# Side-chain choices in a minibinder for MprA

Our target is mycobacterial persistence regulator A (MprA) from Sphingobacterium, or possibly one domain of that protein. The site is a largely hydrophobic helical surface with neighboring loops, bordered by acidic residues.

Here is the target: MNQKKIFICDDDKGITDMLELVLEYYGFAPIVETDSVNAFEKIRESKPDLIIVDLWMPIISGDQLIRKIRNSDELKNIFILCISASRDGEEVASGAGADLFLPKPFDMDELITIIKQAIPEQ

And here is our starting minibinder, 82 residues long: SEAERRQLRDLKKVAFNMIDKFEEDARELVRKKGLKKPEKESQERLAILRKQVKETKSNFFIVKVLFEKLFELRMYVAELAQ

Here is the predicted structure of the unmutated complex.
């Protein structure tokens, strides 16, 4: 309970390496997956407090992953932040069931504010 | 403290890797798509970024300033690749 787990699914290793260290700097426990095929099972196993999902990934897209999470009774209530370089991704993300959409690149302060508001410490 | 120094080393490693990857991707764009990299100014800006990464002792500066700049560069190259 002391450290909130933040799952990151994005096939760009440079972005995930950066975000991992940013989240650690702000006191979160990042869990990274760069291969979309493995993401759902890893989310199910780790049961994160918040999920960050890139929209456009090879093989399994972010919207497909979001829909699968929302169809899972044990995972469906986890807060999902969808990120995307695509300007038109917000409607796709919302339609899949994402709670918020954040276009890349984003300010690190904005990301951290969203996370803290979505999973406040008690 | 030792934990803060280890964090600084990890942050610098990721920052240098992002700069290296940007240069690699830019060269690949020239090769595959014939796009001309912005010339001298781009190289000078990267040299400034490498110097800032090398010289800083501030974890905050890397997280709040350098990573945001590198993130923007990475998205710019990704856009050109499409």
């Amino acid at each position: 309970m002391n450290q909130k787990k933040i799952f990151i699914c994005d096939d760009d290793k440079g972005i995930t390496d950066m975000l991992e260290l940013v989240l650690e700097y702000y006191g979160f426990a990042p869990i990274v997956e760069t291969d979309s095929v493995n993401a759902f099972e890893k989310i199910r196993e780790s049961k994160p407090d918040l999920i960050i999902v890139d929209l456009w990934m090879p093989i399994i897209s972010g919207d497909q992953l979001i829909r699968k999470i929302r169809n899972s009774d044990e995972l469906k209530n986890i807060f999902i932040l969808c990120i995307s370089a695509s300007r038109d991704g917000e409607e796709v993300a919302s339609g899949a069931g994402a709670d918020l959409f954040l276009p890349k690149p984003f300010d690190m302060d904005e990301l951290i504010t969203i996370i803290k508001q979505a999973i406040p410490e008690q | 403290s030792e934990a803060e120094r280890r964090q600084l080393r990890d942050l610098k490693k990721v920052a240098f890797n992002m700069i290296d990857k940007f240069e690699e991707d830019a060269r690949e764009l020239v090769r595959k798509k014939g796009l001309k990299k912005p010339e001298k100014e781009s190289q000078e800006r990267l040299a400034i970024l490498r110097k800032q990464v090398k010289e800083t002792k501030s974890n905050f500066f890397i997280v709040k300033v350098l990573f945001e700049k590198l993130f923007e560069l990475r998205m710019y190259v990704a856009e050109l690749a499409q």

Binder helix 1 lies against target D17, M18 and L21. Binder helix 3 runs along the same target helix and also reaches the stretch from K104 to D109.

Every structure and every effect on binding here comes from computation, not experiment. Each design makes a substitution in the best sequence so far, which we'll call the parent.

## 1. K64R

According to the structural model, K64R greatly decreases binding. In the parent, this helix 3 lysine packs against target D109 and forms a salt bridge with it. With arginine, the binder cannot be placed reliably. The charge is unchanged, so perhaps the bulkier guanidinium group fits poorly.

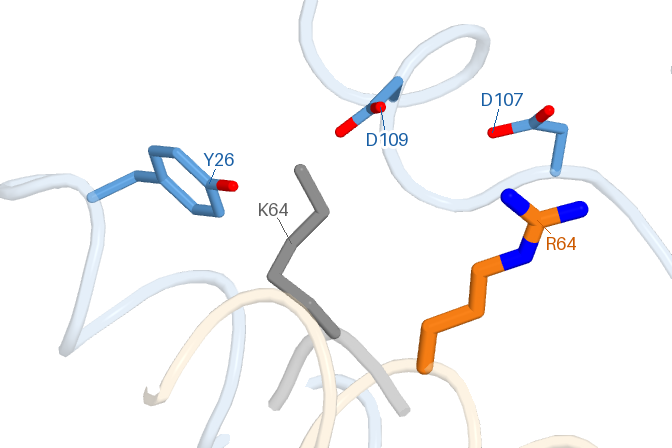
K64R, with the old side chain in gray, the new one in orange, and target Y26, D107 and D109 in blue. Each close-up shows one of several predicted models, with close polar atoms joined by dashes; the text goes by what most predictions agree on, which may be fewer bonds.

## 2. N59L

Our model estimates that N59L sharply diminishes binding. The asparagine, on helix 3, rests against target Y25. Leucine might seem a natural partner for an aromatic ring, yet no trustworthy complex emerges, and the contacts don't tell us why.

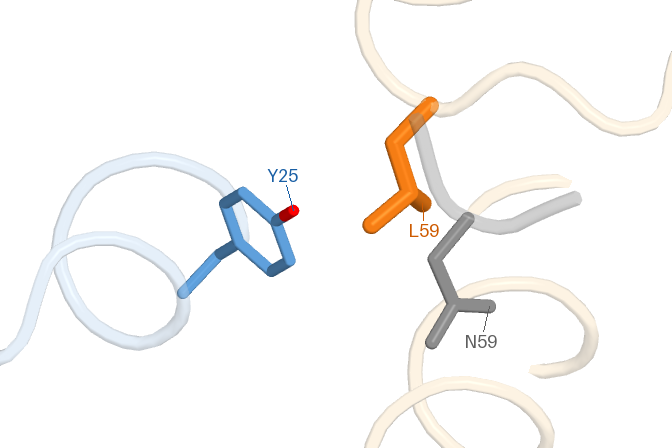
N59L beside target Y25.

## 3. E68Q

For the binder carrying E68Q, predicted association is favored over the parent. The helix 3 glutamate hydrogen-bonds to the backbone of target M108, but sits near the negative charge of target D107. Glutamine keeps that bond and adds one to the backbone of target F106, while binder F67 gains contact with target L21.

The neutral amide probably helps both by relieving repulsion and by offering a hydrogen-bond donor. We carry E68Q forward.

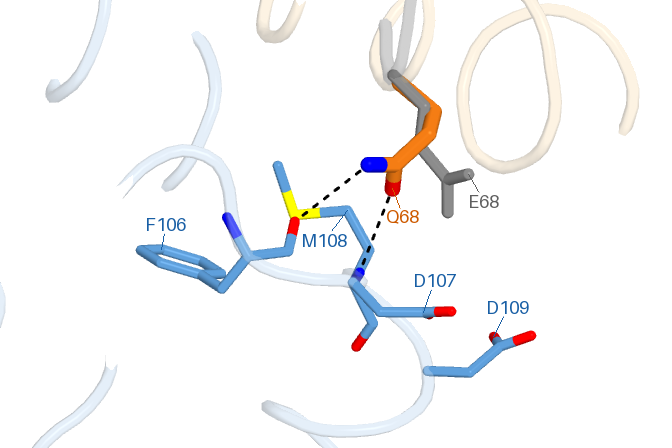
E68Q with target F106, D107, M108 and D109.

## 4. R74K

Let's talk about R74K. It leaves predicted binding about the same. Either side chain reaches from helix 3 to form a salt bridge with target D12, which suggests that the charge is what counts. Lysine also touches target I15, to no evident benefit, and the parent keeps arginine.

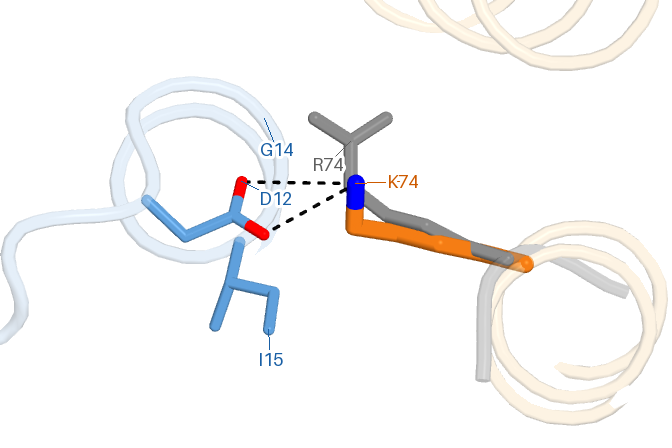
R74K with target D12, G14 and I15.

## 5. F67W

In the structural model, F67W decreases binding substantially. This helix 3 phenylalanine sits on a hydrophobic patch formed by target M18, L21 and V22. With tryptophan, the binder's placement becomes uncertain, possibly because the double ring needs more room than the patch allows.

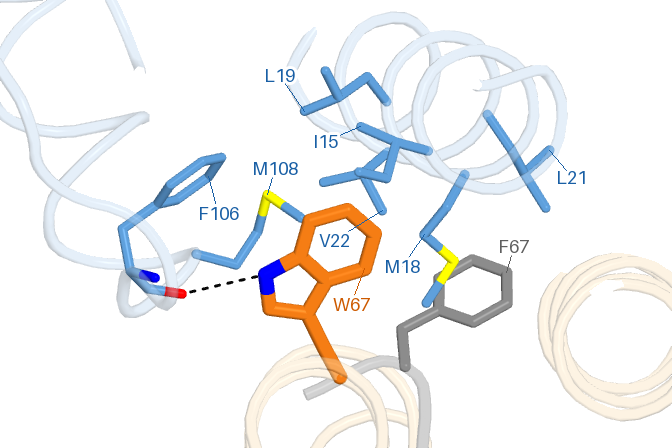
F67W among target I15, M18, L19, L21, V22, F106 and M108.

## 6. F67L

Our model estimates that F67L greatly diminishes binding. Leucine still meets target M18 but misses L21 and V22. Farther off, binder D10 loses target L21, and binder N59 loses target Y25. Apparently a hydrophobic side chain also needs the reach to cover this patch.

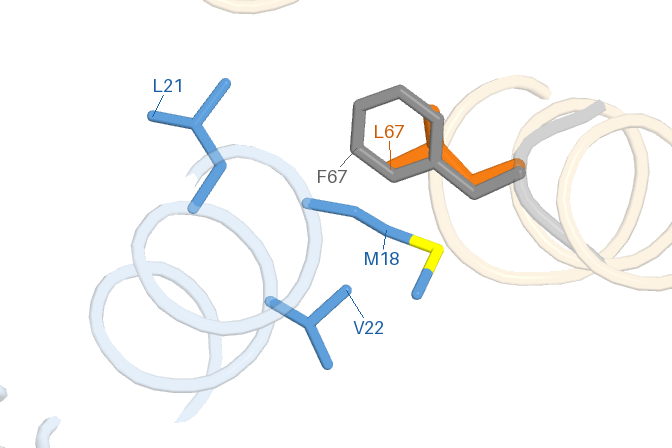
F67L against target M18, L21 and V22.

## 7. F71P

With F71P, modelled association is strongly disfavored relative to the parent. Binder F71 nestles between I15 and M18 on the target helix and target K104, P105, F106 and M108. Proline yields no dependable bound structure. It removes the aromatic ring and, lacking a backbone amide hydrogen, may also distort helix 3.

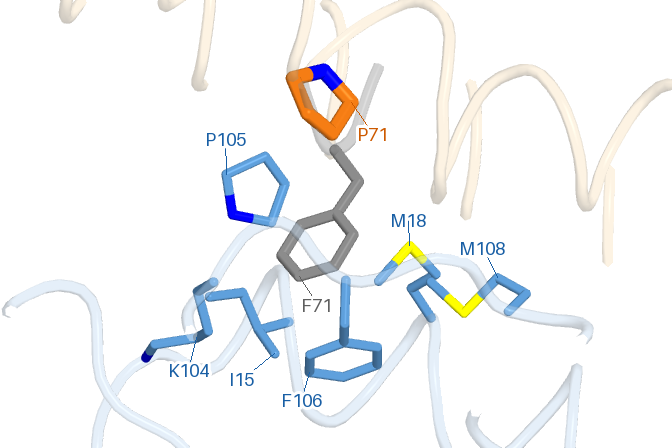
The F71P variant laid onto the parent's pose, with target I15, M18, K104, P105, F106 and M108.

## 8. M18Y

Now consider M18Y, on binder helix 1. It is predicted to hurt binding badly. The binder's methionine packs against the target's own M18. Tyrosine contacts target G14 instead, while binder V14 loses target M18 and binder D10 loses target L21. The rigid ring probably cannot settle where the flexible methionine does.

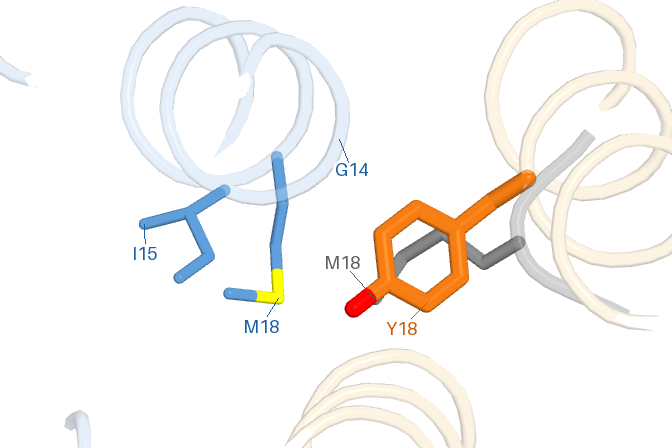
Binder M18Y with target G14, I15 and M18.

## 9. V63L

According to the structural model, V63L decreases binding. Both residues pack from helix 3 onto target V22 and Y25, but with leucine, binder N59 no longer meets that tyrosine. The extra carbon may be enough to nudge a close fit apart.

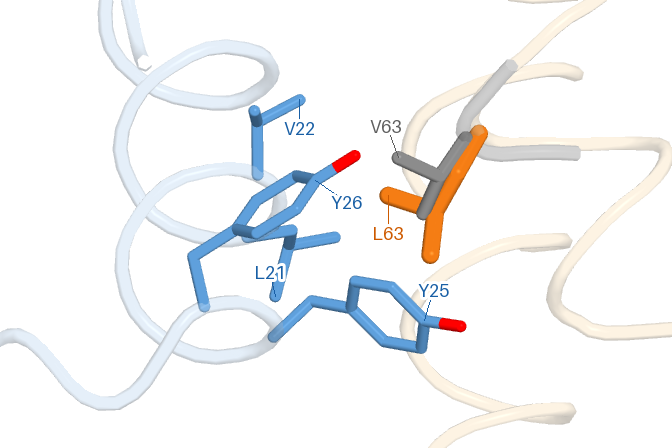
V63L with target L21, V22, Y25 and Y26.

## 10. F71M

Our model estimates a large loss of binding for F71M. Methionine retains target I15, M18, P105 and F106, but gives up K104 and M108. Elsewhere, binder R74 picks up target I15 and binder F67 loses target L21. A slender chain seems unable to fill this hollow as a ring does.

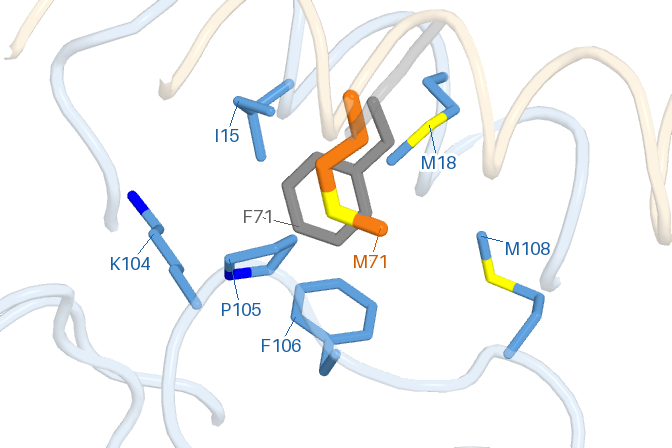
F71M among target I15, M18, K104, P105, F106 and M108.

## 11. D10Q

For the binder carrying D10Q, computed association is on par with the parent. Aspartate and glutamine both lean from helix 1 onto target L21. Removing the negative charge this way brings no new interaction, and the parent stays as it is.

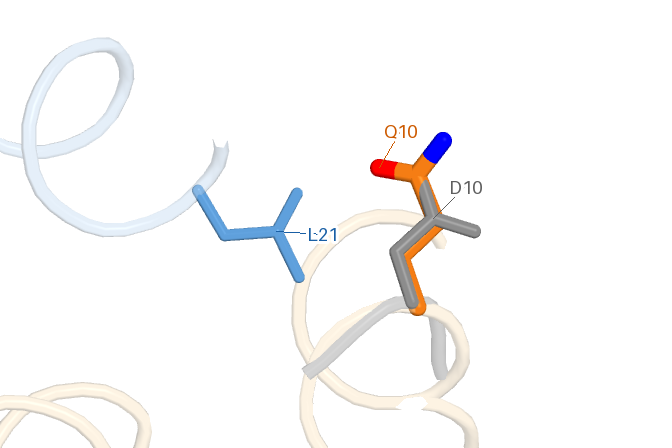
D10Q beside target L21.

## 12. F71Q

Let's turn to F71Q. It is expected to hurt binding severely, and the model finds no convincing way to seat the binder. Glutamine would put a polar amide among the largely nonpolar groups that surround the phenylalanine, probably shedding water without good hydrogen bonds in return.

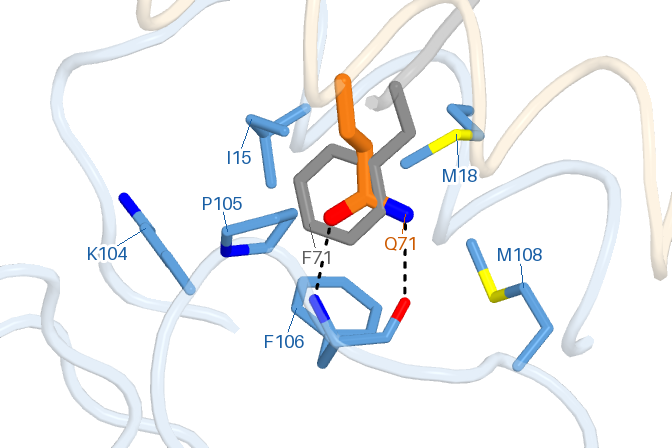
F71Q with target I15, M18, K104, P105, F106 and M108.

## 13. F67K

The structural model indicates that F67K greatly decreases binding, leaving the bound arrangement in doubt. The parent's ring covers target M18, L21 and V22, none of which can balance a charge. Burying lysine there is likely to be costly.

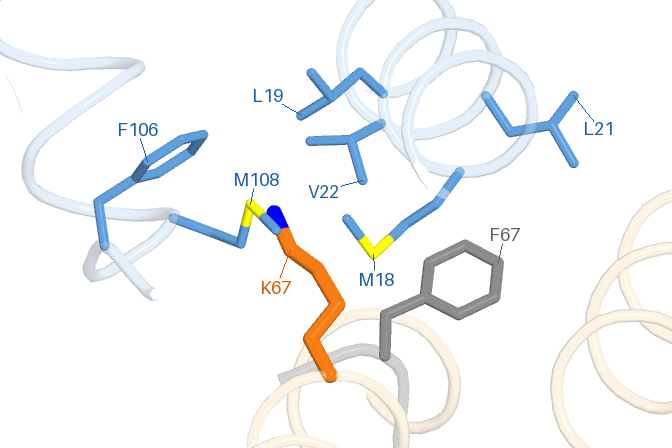
The F67K variant laid onto the parent's pose, with target M18, L19, L21, V22, F106 and M108.

## 14. D10R

Our model estimates that D10R boosts binding. Arginine preserves the packing against target L21 and adds a salt bridge to target E24. Recall that neutral glutamine makes little difference here, so the benefit probably comes from a positive charge that can reach the glutamate. The parent now carries D10R/E68Q.

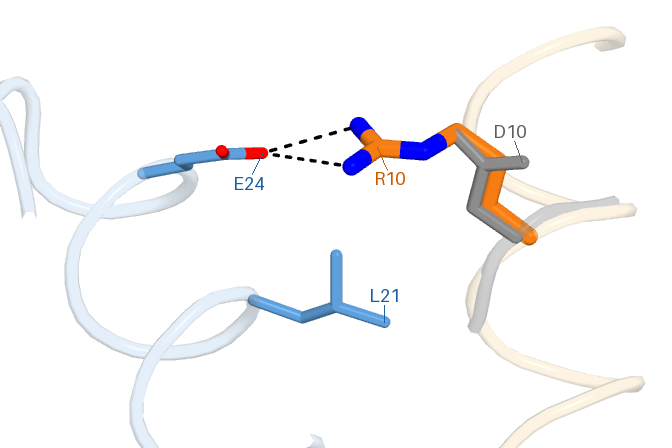
D10R with target L21 and E24.

## 15. F60D

With F60D, predicted association is about level with the parent. This helix 3 phenylalanine only grazes target Y25. Aspartate packs against that tyrosine and hydrogen-bonds to it, but the salt bridge from binder K64 to target D109 disappears. The gain and loss may cancel, and F60 stays.

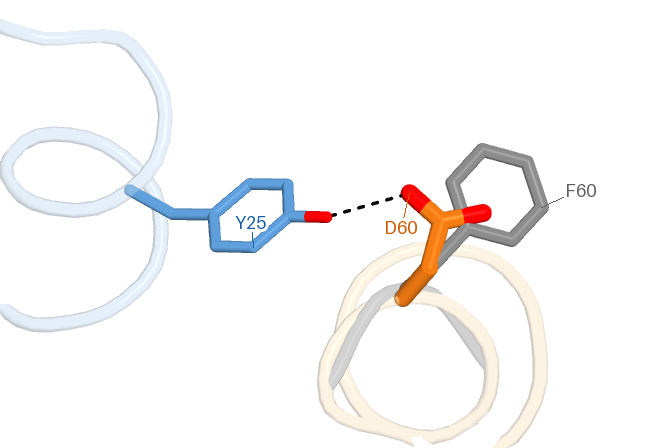
F60D beside target Y25.

## 16. Q7L

Let's look at Q7L. It hurts predicted binding a great deal. The helix 1 glutamine just brushes target L21 and E24, whereas leucine packs against target L21 and Y25. But the binder now sits differently on the target, so those local contacts may come at the expense of the overall fit.

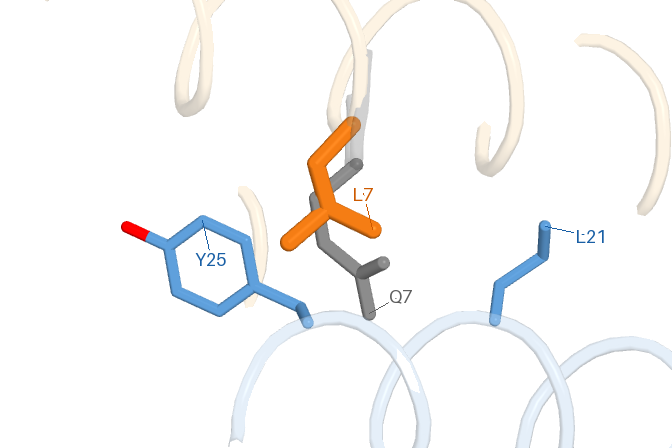
Q7L with target L21 and Y25, the parent binder laid onto the new pose.

## 17. F67I

According to the structural model, F67I sharply decreases binding. Isoleucine holds target M18 and L21 but loses V22. Around it, contacts shift: binder M18 gains target D17 and L21, and binder L70 gains target M18. Meanwhile, binder V14 loses target D17, and the salt bridge from binder R10 to target E24 breaks. The new packing apparently cannot make up for those losses.

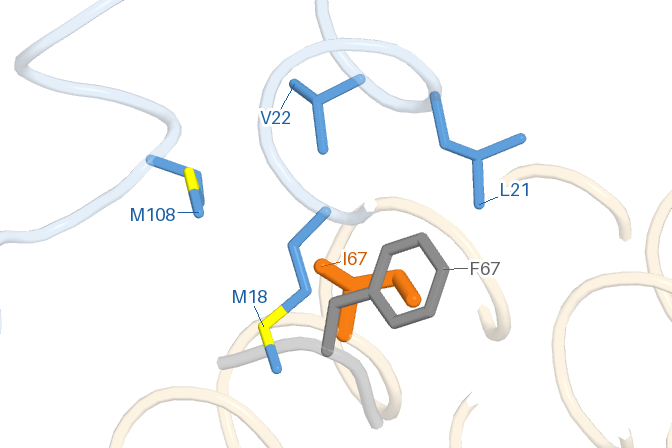
F67I with target M18, L21, V22 and M108.

## 18. F71M

Our model estimates that F71M, this time on the D10R/E68Q parent, greatly diminishes binding. Methionine touches target I15, P105 and F106, but misses M18, K104 and M108. Binder K64 gains packing against target D109, while binder F67 again loses target L21. Incomplete filling of the hollow is a plausible cause in both parents.

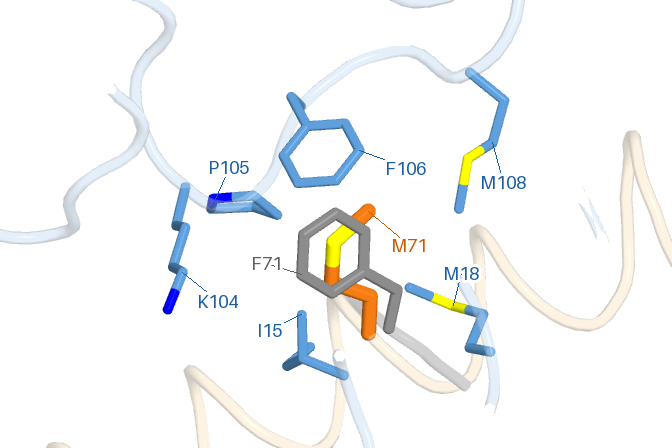
F71M with target I15, M18, K104, P105, F106 and M108.

## 19. K64L

For the binder carrying K64L, predicted association is strongly disfavored relative to the parent. The salt bridge to target D109 is gone, and leucine makes only glancing contact with target Y26, M108 and D109. Since arginine also fares poorly, this position seems to need lysine's shape as well as its charge.

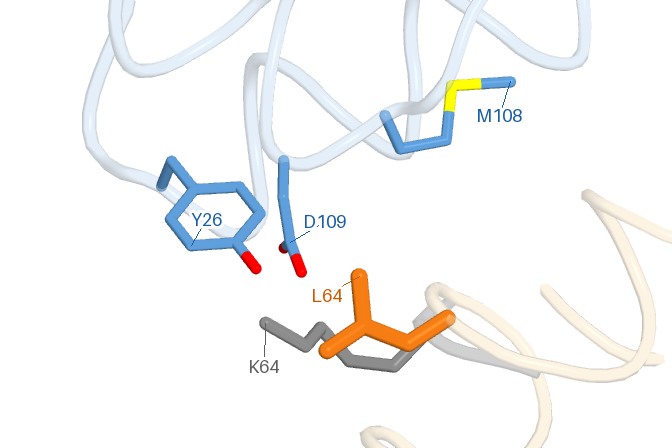
K64L with target Y26, M108 and D109.

## What this target wants

The best design is D10R/E68Q. Its interface is modelled with confidence, and its predicted binding is far better than that of the starting design.

Here is its sequence: SEAERRQLRRLKKVAFNMIDKFEEDARELVRKKGLKKPEKESQERLAILRKQVKETKSNFFIVKVLFQKLFELRMYVAELAQ

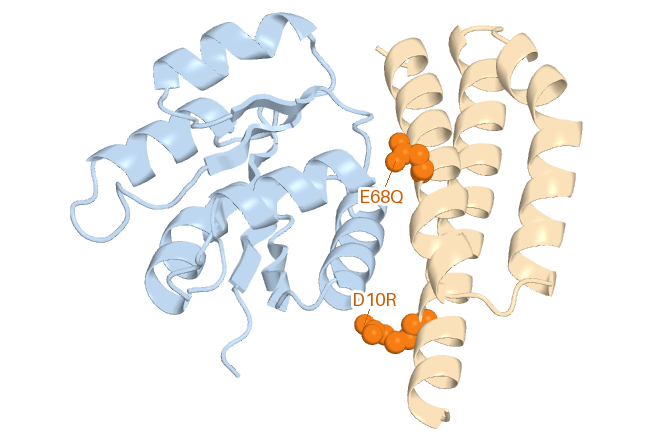
The whole final complex, with the target in pale blue, the binder in pale orange, and binder R10 and Q68 as orange spheres.

At the center, the predictions favor two phenylalanines on binder helix 3. F67 covers target M18, L21 and V22, and F71 fills the space between that target helix and the loop around P105. Every replacement tried at either position fares much worse. Beside them, the model prefers a flexible methionine at binder position 18, a compact valine at 63 and asparagine at 59.

At the edges, the predictions favor complementing the target's acids: binder R10 for target E24, binder K64 for target D109, and either arginine or lysine at binder position 74 for target D12. Near target D107, they favor the neutral binder Q68, which hydrogen-bonds to the target backbone.

By the same predictions, we should avoid an acid facing target D107, polar residues or proline in the hydrophobic center, and extra bulk where the packing is already close. And we should be wary of adding leucine at the rim, as at binder positions 7, 59 and 64, where a more hydrophobic side chain comes with much weaker predicted binding.